# Designing a nanobody for an acidic patch on a DsrE family protein

A surface crowded with aspartate and glutamate is an awkward thing to bind. Its carboxylates are well solvated, and a binder that displaces their water must offer something in return. That is the problem at this site on a DsrE family protein from Halobacteriales, where acidic and nonpolar residues mingle across helices, loops and strands. All structures and binding effects described here are computed predictions, not experimental results.

Target sequence: MQVVFHHARREEAEHVLANVENLLGDDTVAVEDVAVVANADGVRTLTARSEHAIRVRTLREDDGVRFAACRNSLRSRDIEASALADGVETVPAGVGELARLQDDGYGYVKD

Starting nanobody sequence: EVQLVESGGGLVQAGGSLRLSCVASGITHFGFALAWYRQPPGNERDWVATIVLRKRDYADSVKGRFTVSRDNAKNTLYLQMNSLEPEDTATYYCWDKKRDIWGQGTLVTVSS

Co-folded model of the target and the binder:
Amino acid sequence: MQVVFHHARREEAEHVLANVENLLGDDTVAVEDVAVVANADGVRTLTARSEHAIRVRTLREDDGVRFAACRNSLRSRDIEASALADGVETVPAGVGELARLQDDGYGYVKD
Amino acid sequence: EVQLVESGGGLVQAGGSLRLSCVASGITHFGFALAWYRQPPGNERDWVATIVLRKRDYADSVKGRFTVSRDNAKNTLYLQMNSLEPEDTATYYCWDKKRDIWGQGTLVTVSS
């Protein structure tokens, strides 16, 4: 099973990260891949100065979760890609990445 | 009654190849984070390789020679070992990190 979490609303950051952790701990699910795609204000959760930066790093480094930020959303908020936490990827448009992943068989989970 | 069982060990000449398997029973599927460790005779257990979702990491001593992979449909973890050296002689163990469950080990002996 492959799952992509959409993170568009910054205030849902705790809920999104908890759901990722809950999925990884769910013994009833054979998880093969987990991605988090942020757009809109959700991109702020993935910055190095985010209050969630350590949790994002732990999920990425220890648990292999992929995090991607929408470049259009970064640009419209004047956030440089260099301000993202280490290992966070960028994609041209968050919705484009969500579409590609779903076309590749990822299940979609909204924030 | 979750059990991990390694197989595929044996005697092989230096430069040869082996593929180790680790099969899980008593569960529907492995956890998302799995690893191979090895214990050389008379030594401590050393990390070899980790597979966490799609991410794969290797100890420097095996990088480029060993490949870790998994098949969730078969509940099987693999370690492909190429260009084997006598220093690779060890008992190899698989580990389900989140469940903290180890297999019984399979012995690999690499002769010169």

Numbering is sequential along each chain. Every change is to the nanobody, in its binding loops CDR1, CDR2 and CDR3. Each variant is made from, and compared with, the current lead, the best design so far, which is initially the starting nanobody.

## Variant 1

Q: What happens with lysine in place of Leu53, leucine in place of Lys97 and asparagine in place of Arg99?

A: Predicted binding is reduced, and the changes are dropped. In the lead, Leu53 of CDR2 nestles among the target's Leu24, Val31 to Val34 and Gly64. In CDR3, Lys97 grazes target Asp62 and Arg99 forms a salt bridge with target Asp27. The variant cannot be placed reliably, perhaps because it adds charge at a nonpolar spot while removing charge near acids.

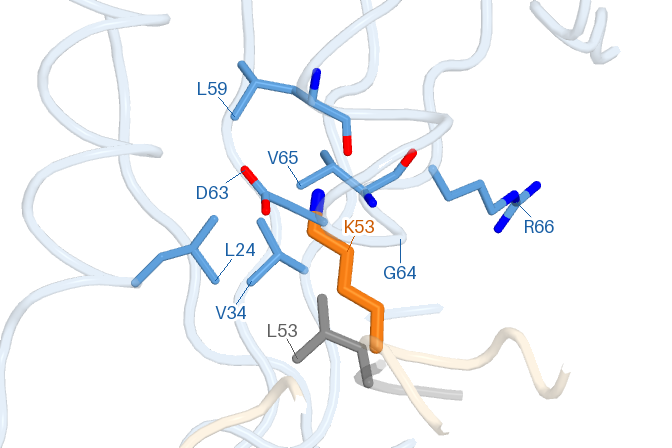
Lysine in place of Leu53, overlaid on the earlier design's pose near target Leu24, Val34 and Gly64, with the old side chain gray, the new one orange and target residues blue. Only one of the repeated predictions is pictured each time, with dashes for its possible hydrogen bonds; a bond that most other predictions lack is treated as absent in the text.

## Variant 2

Q: What about tyrosine in place of His29, histidine in place of Phe32 and lysine in place of Arg54?

A: Predicted binding is improved, making this the current lead. In CDR1, Tyr29 lies along the target's loop from Thr28 to Ala30, though without histidine's backbone hydrogen bonds. His32 keeps phenylalanine's contacts with target Leu24 and Asp63 and adds a hydrogen bond to that aspartate. Lys54 retains the hydrogen bond to target Gln2 and salt bridge to Asp33, and also hydrogen-bonds to Tyr106. The nanobody's Asn72 now meets target Ala30. The new polar contacts may help, but no change is tested alone.

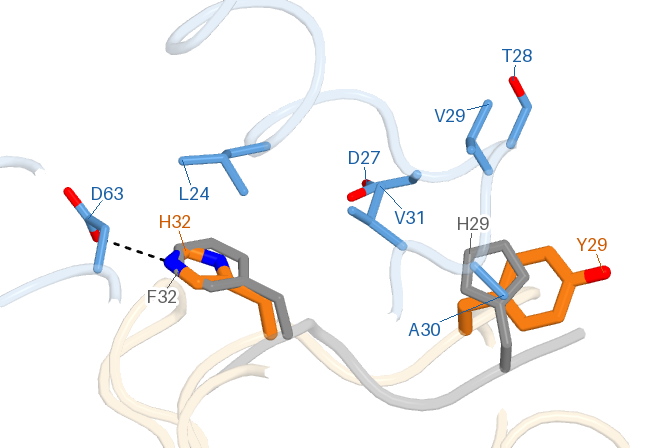
Tyrosine in place of His29 and histidine in place of Phe32, with target Leu24, Asp27 to Val31 and Asp63.

## Variant 3

Q: How does the design fare with asparagine in place of Tyr29, tyrosine in place of His32 and tryptophan in place of Leu53?

A: Predicted binding is sharply reduced, so the lead stays. No dependable arrangement of the complex emerges. Asparagine offers the target's loop less surface than Tyr29 does, while the larger rings at nanobody positions 32 and 53 may crowd target Leu24.

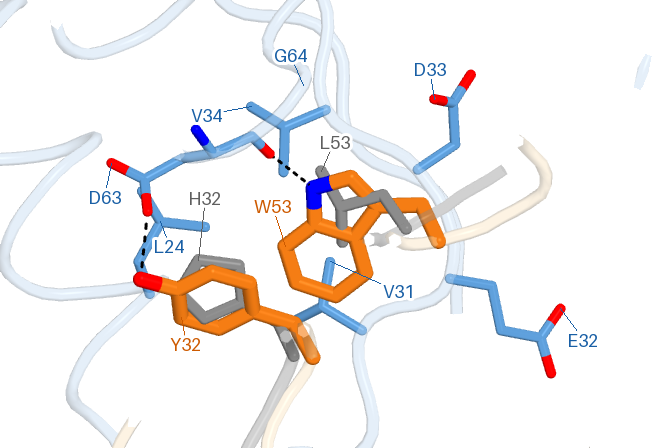
Tryptophan in place of Leu53 and tyrosine in place of His32, near target Leu24, Val34 and Asp63.

## Variant 4

Q: What follows from tyrosine in place of Thr28, tryptophan in place of Tyr29 and glutamate in place of Leu53?

A: The result is greatly reduced predicted binding, and nothing is kept. The nanobody's Thr28 only skims target Asp27, whereas Tyr29 and Leu53 are well engaged. The variant's position is uncertain, but glutamate would bring negative charge close to the target's Glu32 and Asp33, a plausible source of repulsion.

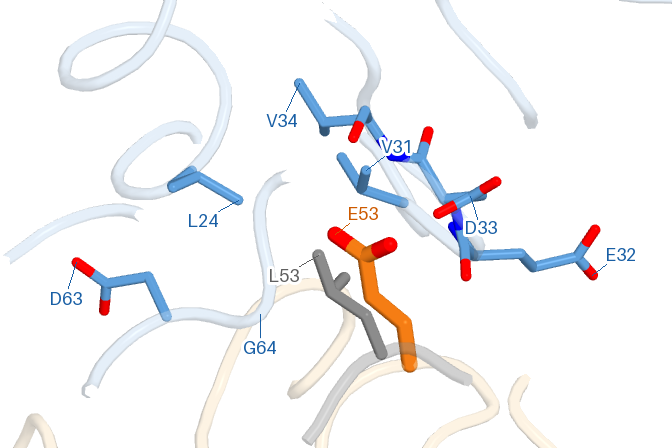
Glutamate in place of Leu53, overlaid on the earlier design's pose beside target Leu24, Glu32 and Asp33.

## Variant 5

Q: What is the effect of lysine in place of Thr28 and lysine in place of Val52?

A: This pair improves predicted binding and becomes the current lead. The nanobody's Lys28 stays peripheral. Where Val52 rested against target Asp63, Lys52 lies along Asp62 and hydrogen-bonds to the backbone of Glu61. Nearby, Lys97 gains a salt bridge and backbone hydrogen bond with target Asp62, and Leu53 reaches target Val65. Extra positive charge probably suits this acidic helix end, though either lysine could contribute.

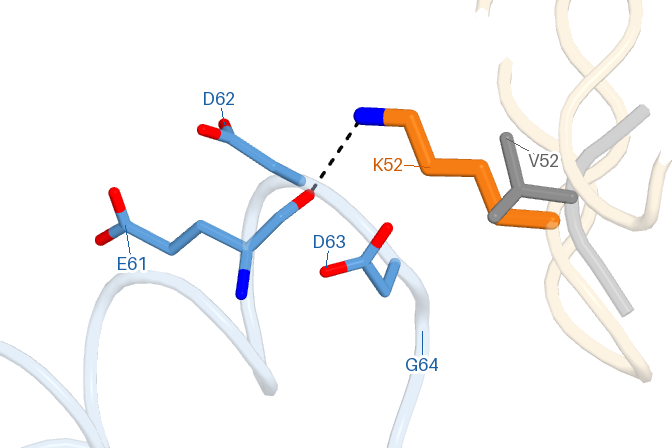
Lysine in place of Val52, with target Glu61 to Gly64.

## Variant 6

Q: What comes of histidine in place of Ala33 and arginine in place of Leu53?

A: Predicted binding is heavily reduced, and both changes are discarded. The model finds no convincing fit. Histidine adds bulk where Ala33 just brushes target Asp62. Arginine might seem suited to an acidic target, but here it would bring a charged group toward the target's nonpolar Leu24 and Val34.

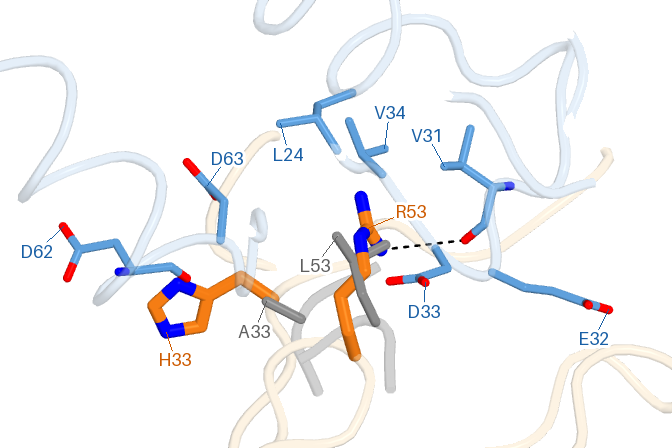
Arginine in place of Leu53 and histidine in place of Ala33, near target Leu24, Val34 and Asp62.

## Variant 7

Q: And serine in place of Ala33, with isoleucine in place of Leu53?

A: Predicted binding is much reduced, leaving the lead as it is. With no trustworthy complex, contacts cannot explain why. Serine adds only a hydroxyl near target Asp62. Isoleucine matches leucine in size but branches closer to the backbone, which may spoil the fit against target Leu24 and Val34.

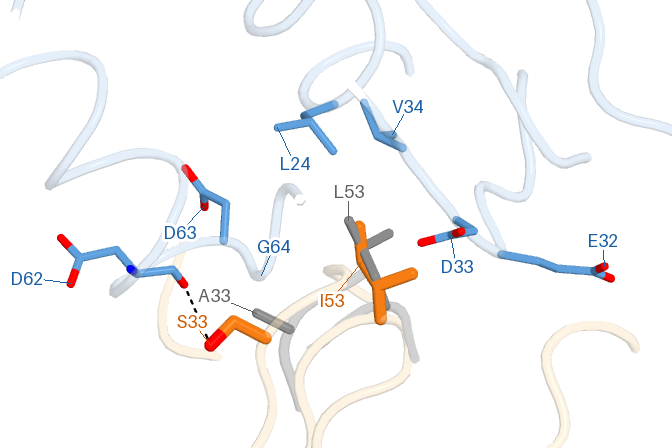
Isoleucine in place of Leu53 and serine in place of Ala33, near target Leu24, Val34 and Asp62.

## Variant 8

Q: What happens with methionine in place of Tyr29 and isoleucine in place of Leu53?

A: A large reduction in predicted binding rules this pair out, and its placement is unresolved. Methionine removes the flat ring lying on the target's Thr28 to Ala30. Still, isoleucine is shared with the previous variant, suggesting that nonpolar character alone is not enough at nanobody position 53.

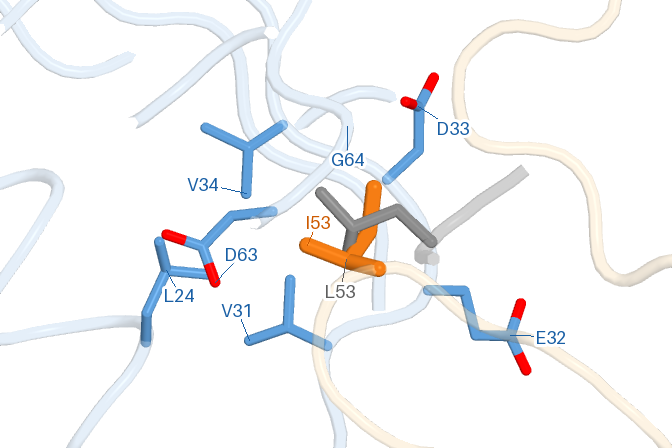
Isoleucine in place of Leu53, among target Leu24, Val31 to Val34 and Gly64.

## Variant 9

Q: How about asparagine in place of Lys52, tyrosine in place of Lys54 and leucine in place of Lys97?

A: Predicted binding is strongly reduced, and the lysines stay. Asn52 hydrogen-bonds to the backbone of target Asp62 instead of Glu61. Tyr54 leans on target Asp33 and Arg66 but loses the bond to Gln2, and Leu97 gives up lysine's hold on target Asp62. New links from Asn72 to target Glu32 and Lys98 to target Asp63 do not compensate. Removing so much positive charge is a likely cause.

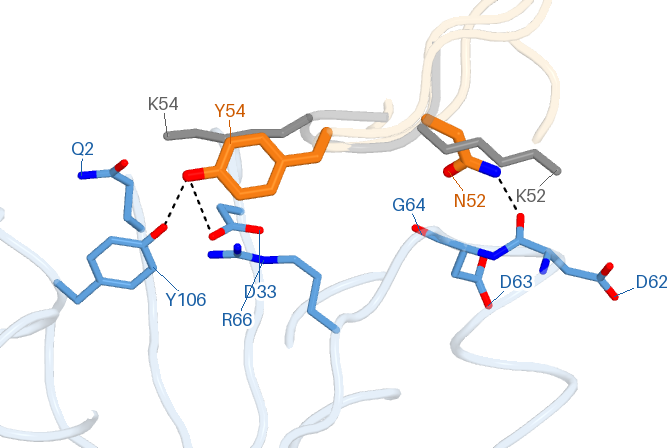
Tyrosine in place of Lys54 and asparagine in place of Lys52, with target Gln2, Asp33, Asp62 and Arg66.

## Variant 10

Q: What do isoleucine in place of Lys55, arginine in place of Lys98 and serine in place of Arg99 do?

A: Predicted binding is essentially unchanged, so the lead is retained. Ile55 still touches target Gly64, shedding both a backbone hydrogen bond and a like-charge encounter with target Arg60. Arg98 rests against target Gly25 and Asp27, but the salt bridges from Lys98 and Arg99 to that aspartate disappear. Lys97 switches from target Asp62 to Asp63. Relieved repulsion may offset the losses, or those bridges may be worth little.

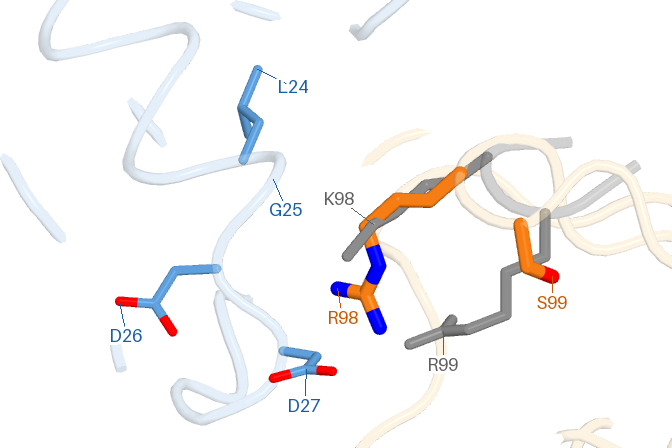
Arginine in place of Lys98 and serine in place of Arg99, with target Leu24 to Asp27.

## Variant 11

Q: What results from phenylalanine in place of Leu53, isoleucine in place of Lys54 and arginine in place of Lys98?

A: Predicted binding is markedly reduced, and none is adopted. The nanobody has no well-defined position. Phenylalanine enlarges the side chain facing target Leu24, isoleucine cannot supply lysine's hydrogen bond to target Gln2, and arginine alters the partner of target Asp27.

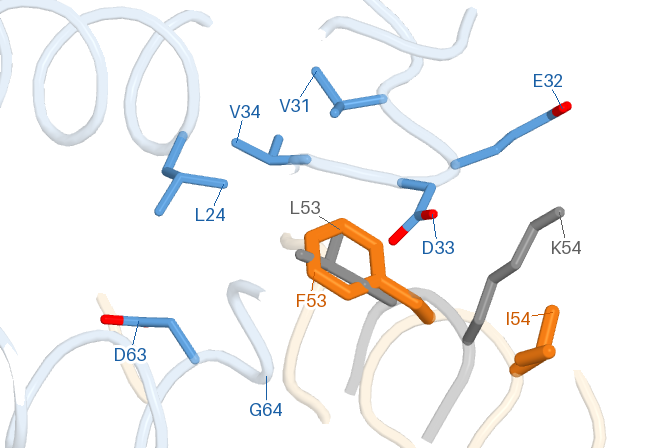
Phenylalanine in place of Leu53 and isoleucine in place of Lys54, near target Leu24, Asp33 and Val34.

## Variant 12

Q: What about phenylalanine in place of Leu53, glycine in place of Lys54 and arginine in place of Lys98?

A: Predicted binding is far reduced from the lead, which stands. Phe53 keeps most of leucine's neighbors but misses target Val65. Gly54 loses target Gln2 and Asp33, and Arg98 bridges to target Asp63 instead of Asp27. Lys55 leaves target Gly64, and Lys97 loses its backbone bond to target Asp62, suggesting a wider shift in the interface.

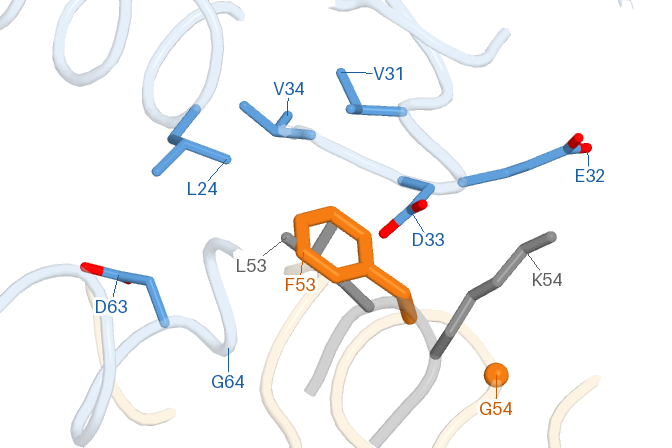
Phenylalanine in place of Leu53 and glycine in place of Lys54, near target Leu24, Asp33 and Gly64.

## Variant 13

Q: How do arginine in place of Tyr29, asparagine in place of His32 and phenylalanine in place of Leu53 fare?

A: Together they severely reduce predicted binding and are set aside. No credible binding geometry is found. The variant removes the rings lying against the target's Thr28 to Ala30 loop and Leu24 while adding one at nanobody position 53, so the cause cannot be singled out.

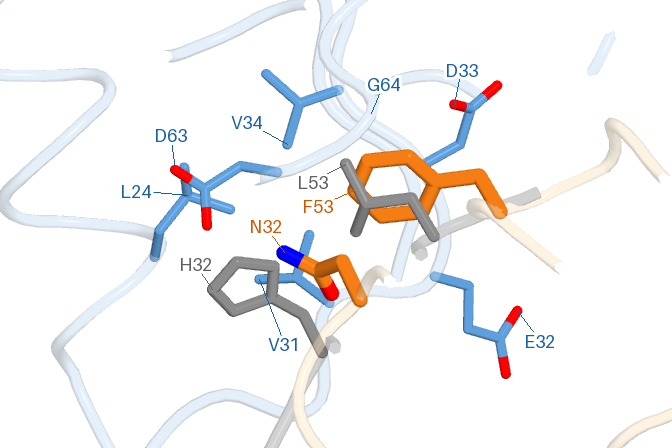
Phenylalanine in place of Leu53 and asparagine in place of His32, near target Leu24, Val34 and Asp63.

## Variant 14

Q: What happens with phenylalanine in place of Leu53 and arginine in place of Lys54?

A: Predicted binding is greatly reduced, so the lead holds. Arg54 hydrogen-bonds to target Gln2 and bridges to Asp33, as in the starting nanobody, which makes phenylalanine the likelier cause. Phe53 again misses target Val65, and Lys55 again leaves target Gly64. The ring may keep CDR2 from seating closely.

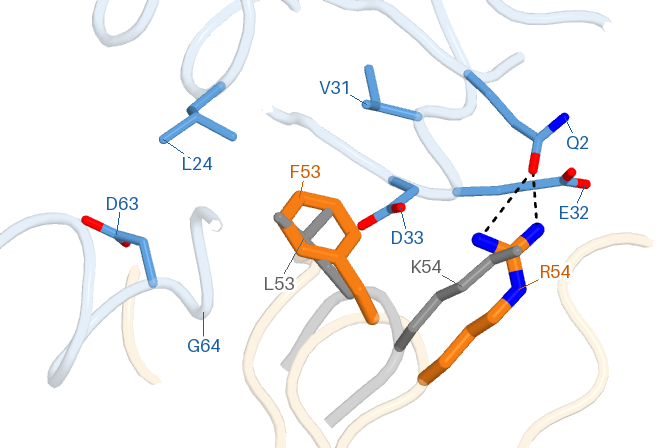
Phenylalanine in place of Leu53 and arginine in place of Lys54, near target Gln2, Leu24 and Asp33.

## Variant 15

Q: What follows from isoleucine in place of Phe30, serine in place of Ala33 and histidine in place of Arg99?

A: Predicted binding is improved, and all three changes enter the current lead. Neither Phe30 nor Ile30 makes lasting contact with the target. Ser33 turns alanine's glancing contact into a hydrogen bond to the backbone of target Asp62, while Lys97 loses its own bond there. His99 trades arginine's salt bridge with target Asp27 for a hydrogen bond. The credit cannot be divided, but serine's presence here points to isoleucine as the trouble in variant 7.

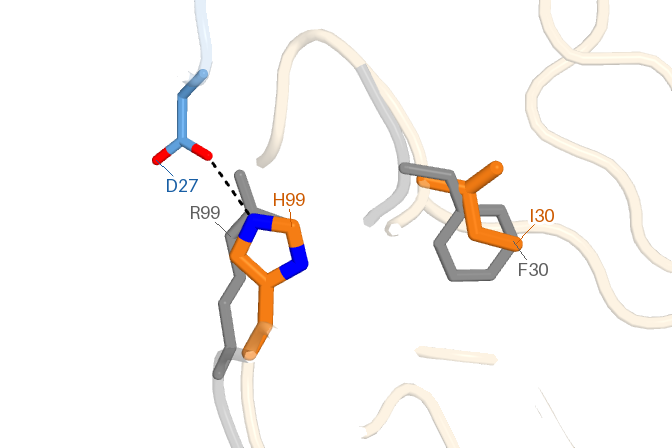
Histidine in place of Arg99 and isoleucine in place of Phe30, with target Asp27.

## Variant 16

Q: What is the effect of phenylalanine in place of Tyr29 and tyrosine in place of His32?

A: Predicted binding is steeply reduced, and neither is kept. The modelled complex is too uncertain to supply contacts. Phenylalanine only removes a hydroxyl, whereas tyrosine, also present in variant 3, may be too long to fit beside target Leu24 and preserve histidine's bond to target Asp63.

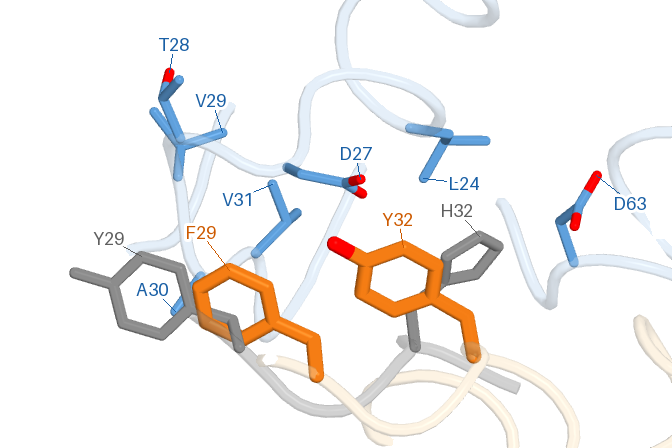
Tyrosine in place of His32 and phenylalanine in place of Tyr29, with target Leu24, Asp27 to Val31 and Asp63.

## Variant 17

Q: What comes of tyrosine in place of Leu53 and leucine in place of Lys98?

A: The outcome is much reduced predicted binding, and the lead remains. The variant cannot be positioned with confidence. Tyrosine puts another ring in leucine's niche, and Leu98 can make neither lysine's salt bridge to target Asp27 nor its hydrogen bond to the backbone of target Leu24.

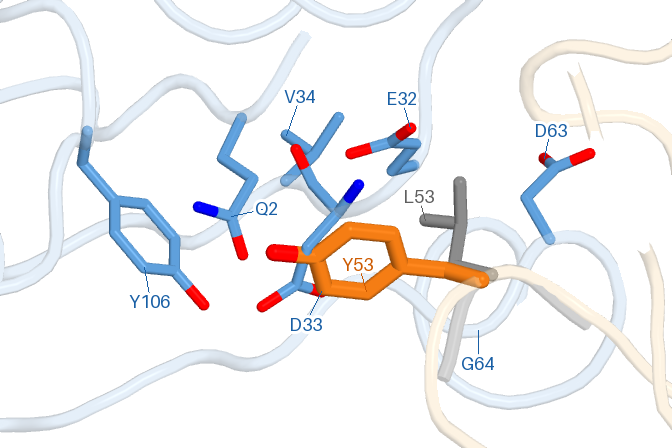
Tyrosine in place of Leu53, overlaid on the earlier design's pose near target Glu32 to Val34 and Gly64.

## Variant 18

Q: How about glycine in place of Tyr29, isoleucine in place of Ser33 and arginine in place of Lys98?

A: Predicted binding is sharply reduced, and the changes are dropped. Gly29 only skims the loop that tyrosine covers, and Ile33 loses serine's bond to target Asp62. Arg98 hydrogen-bonds to the backbone of target Leu24 and Val29 but forms no salt bridge with Asp27. Lys97 also loses its bridge to target Asp62, and His99 its bond to target Asp27. These losses apparently outweigh new contacts from Lys28 to target Thr28 and Lys55 to target Arg60.

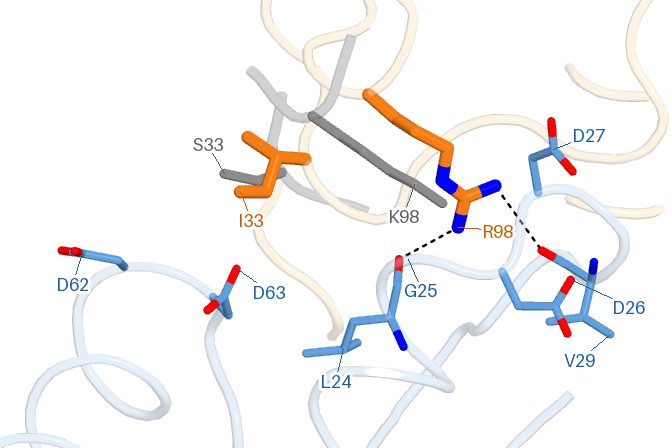
Arginine in place of Lys98 and isoleucine in place of Ser33, with target Leu24 to Asp27, Val29 and Asp62.

## What this target wants

The best design is variant 15, which also carries the changes from variants 2 and 5. Its predicted binding is greatly improved over the start, and its interface is modelled with confidence.

Final nanobody sequence: EVQLVESGGGLVQAGGSLRLSCVASGIKYIGHSLAWYRQPPGNERDWVATIKLKKRDYADSVKGRFTVSRDNAKNTLYLQMNSLEPEDTATYYCWDKKHDIWGQGTLVTVSS

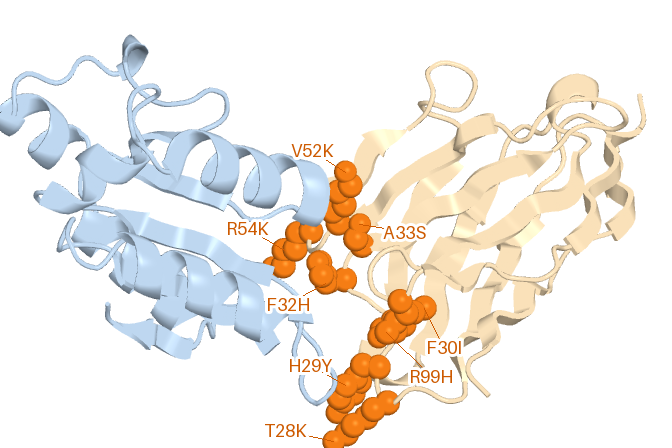
The whole final complex, with the target pale blue, the nanobody pale orange and side chains that differ from the start as orange spheres.

The predictions favor leucine at nanobody position 53, set against the target's Leu24, Val31 to Val34, Gly64 and Val65. Every variant replacing it has reduced predicted binding, although each also carries other changes. In CDR1, they favor tyrosine at 29 to cover the target's loop, a compact polar ring such as histidine at 32 for target Leu24 and Asp63, and a small hydrogen-bond donor such as serine at 33 for the backbone of target Asp62.

Around this core, the predictions favor positive or hydrogen-bonding side chains: Lys52 and Lys97 at target Glu61 and Asp62, Lys54 at target Gln2 and Asp33, and Lys98 and His99 at target Asp27. Nanobody positions 55 and 99 appear more tolerant. The predictions disfavor charge, aromatic rings or even isoleucine at 53, tyrosine at 32, bulk at 33, and stripping several lysines from the surface that faces the target's acids.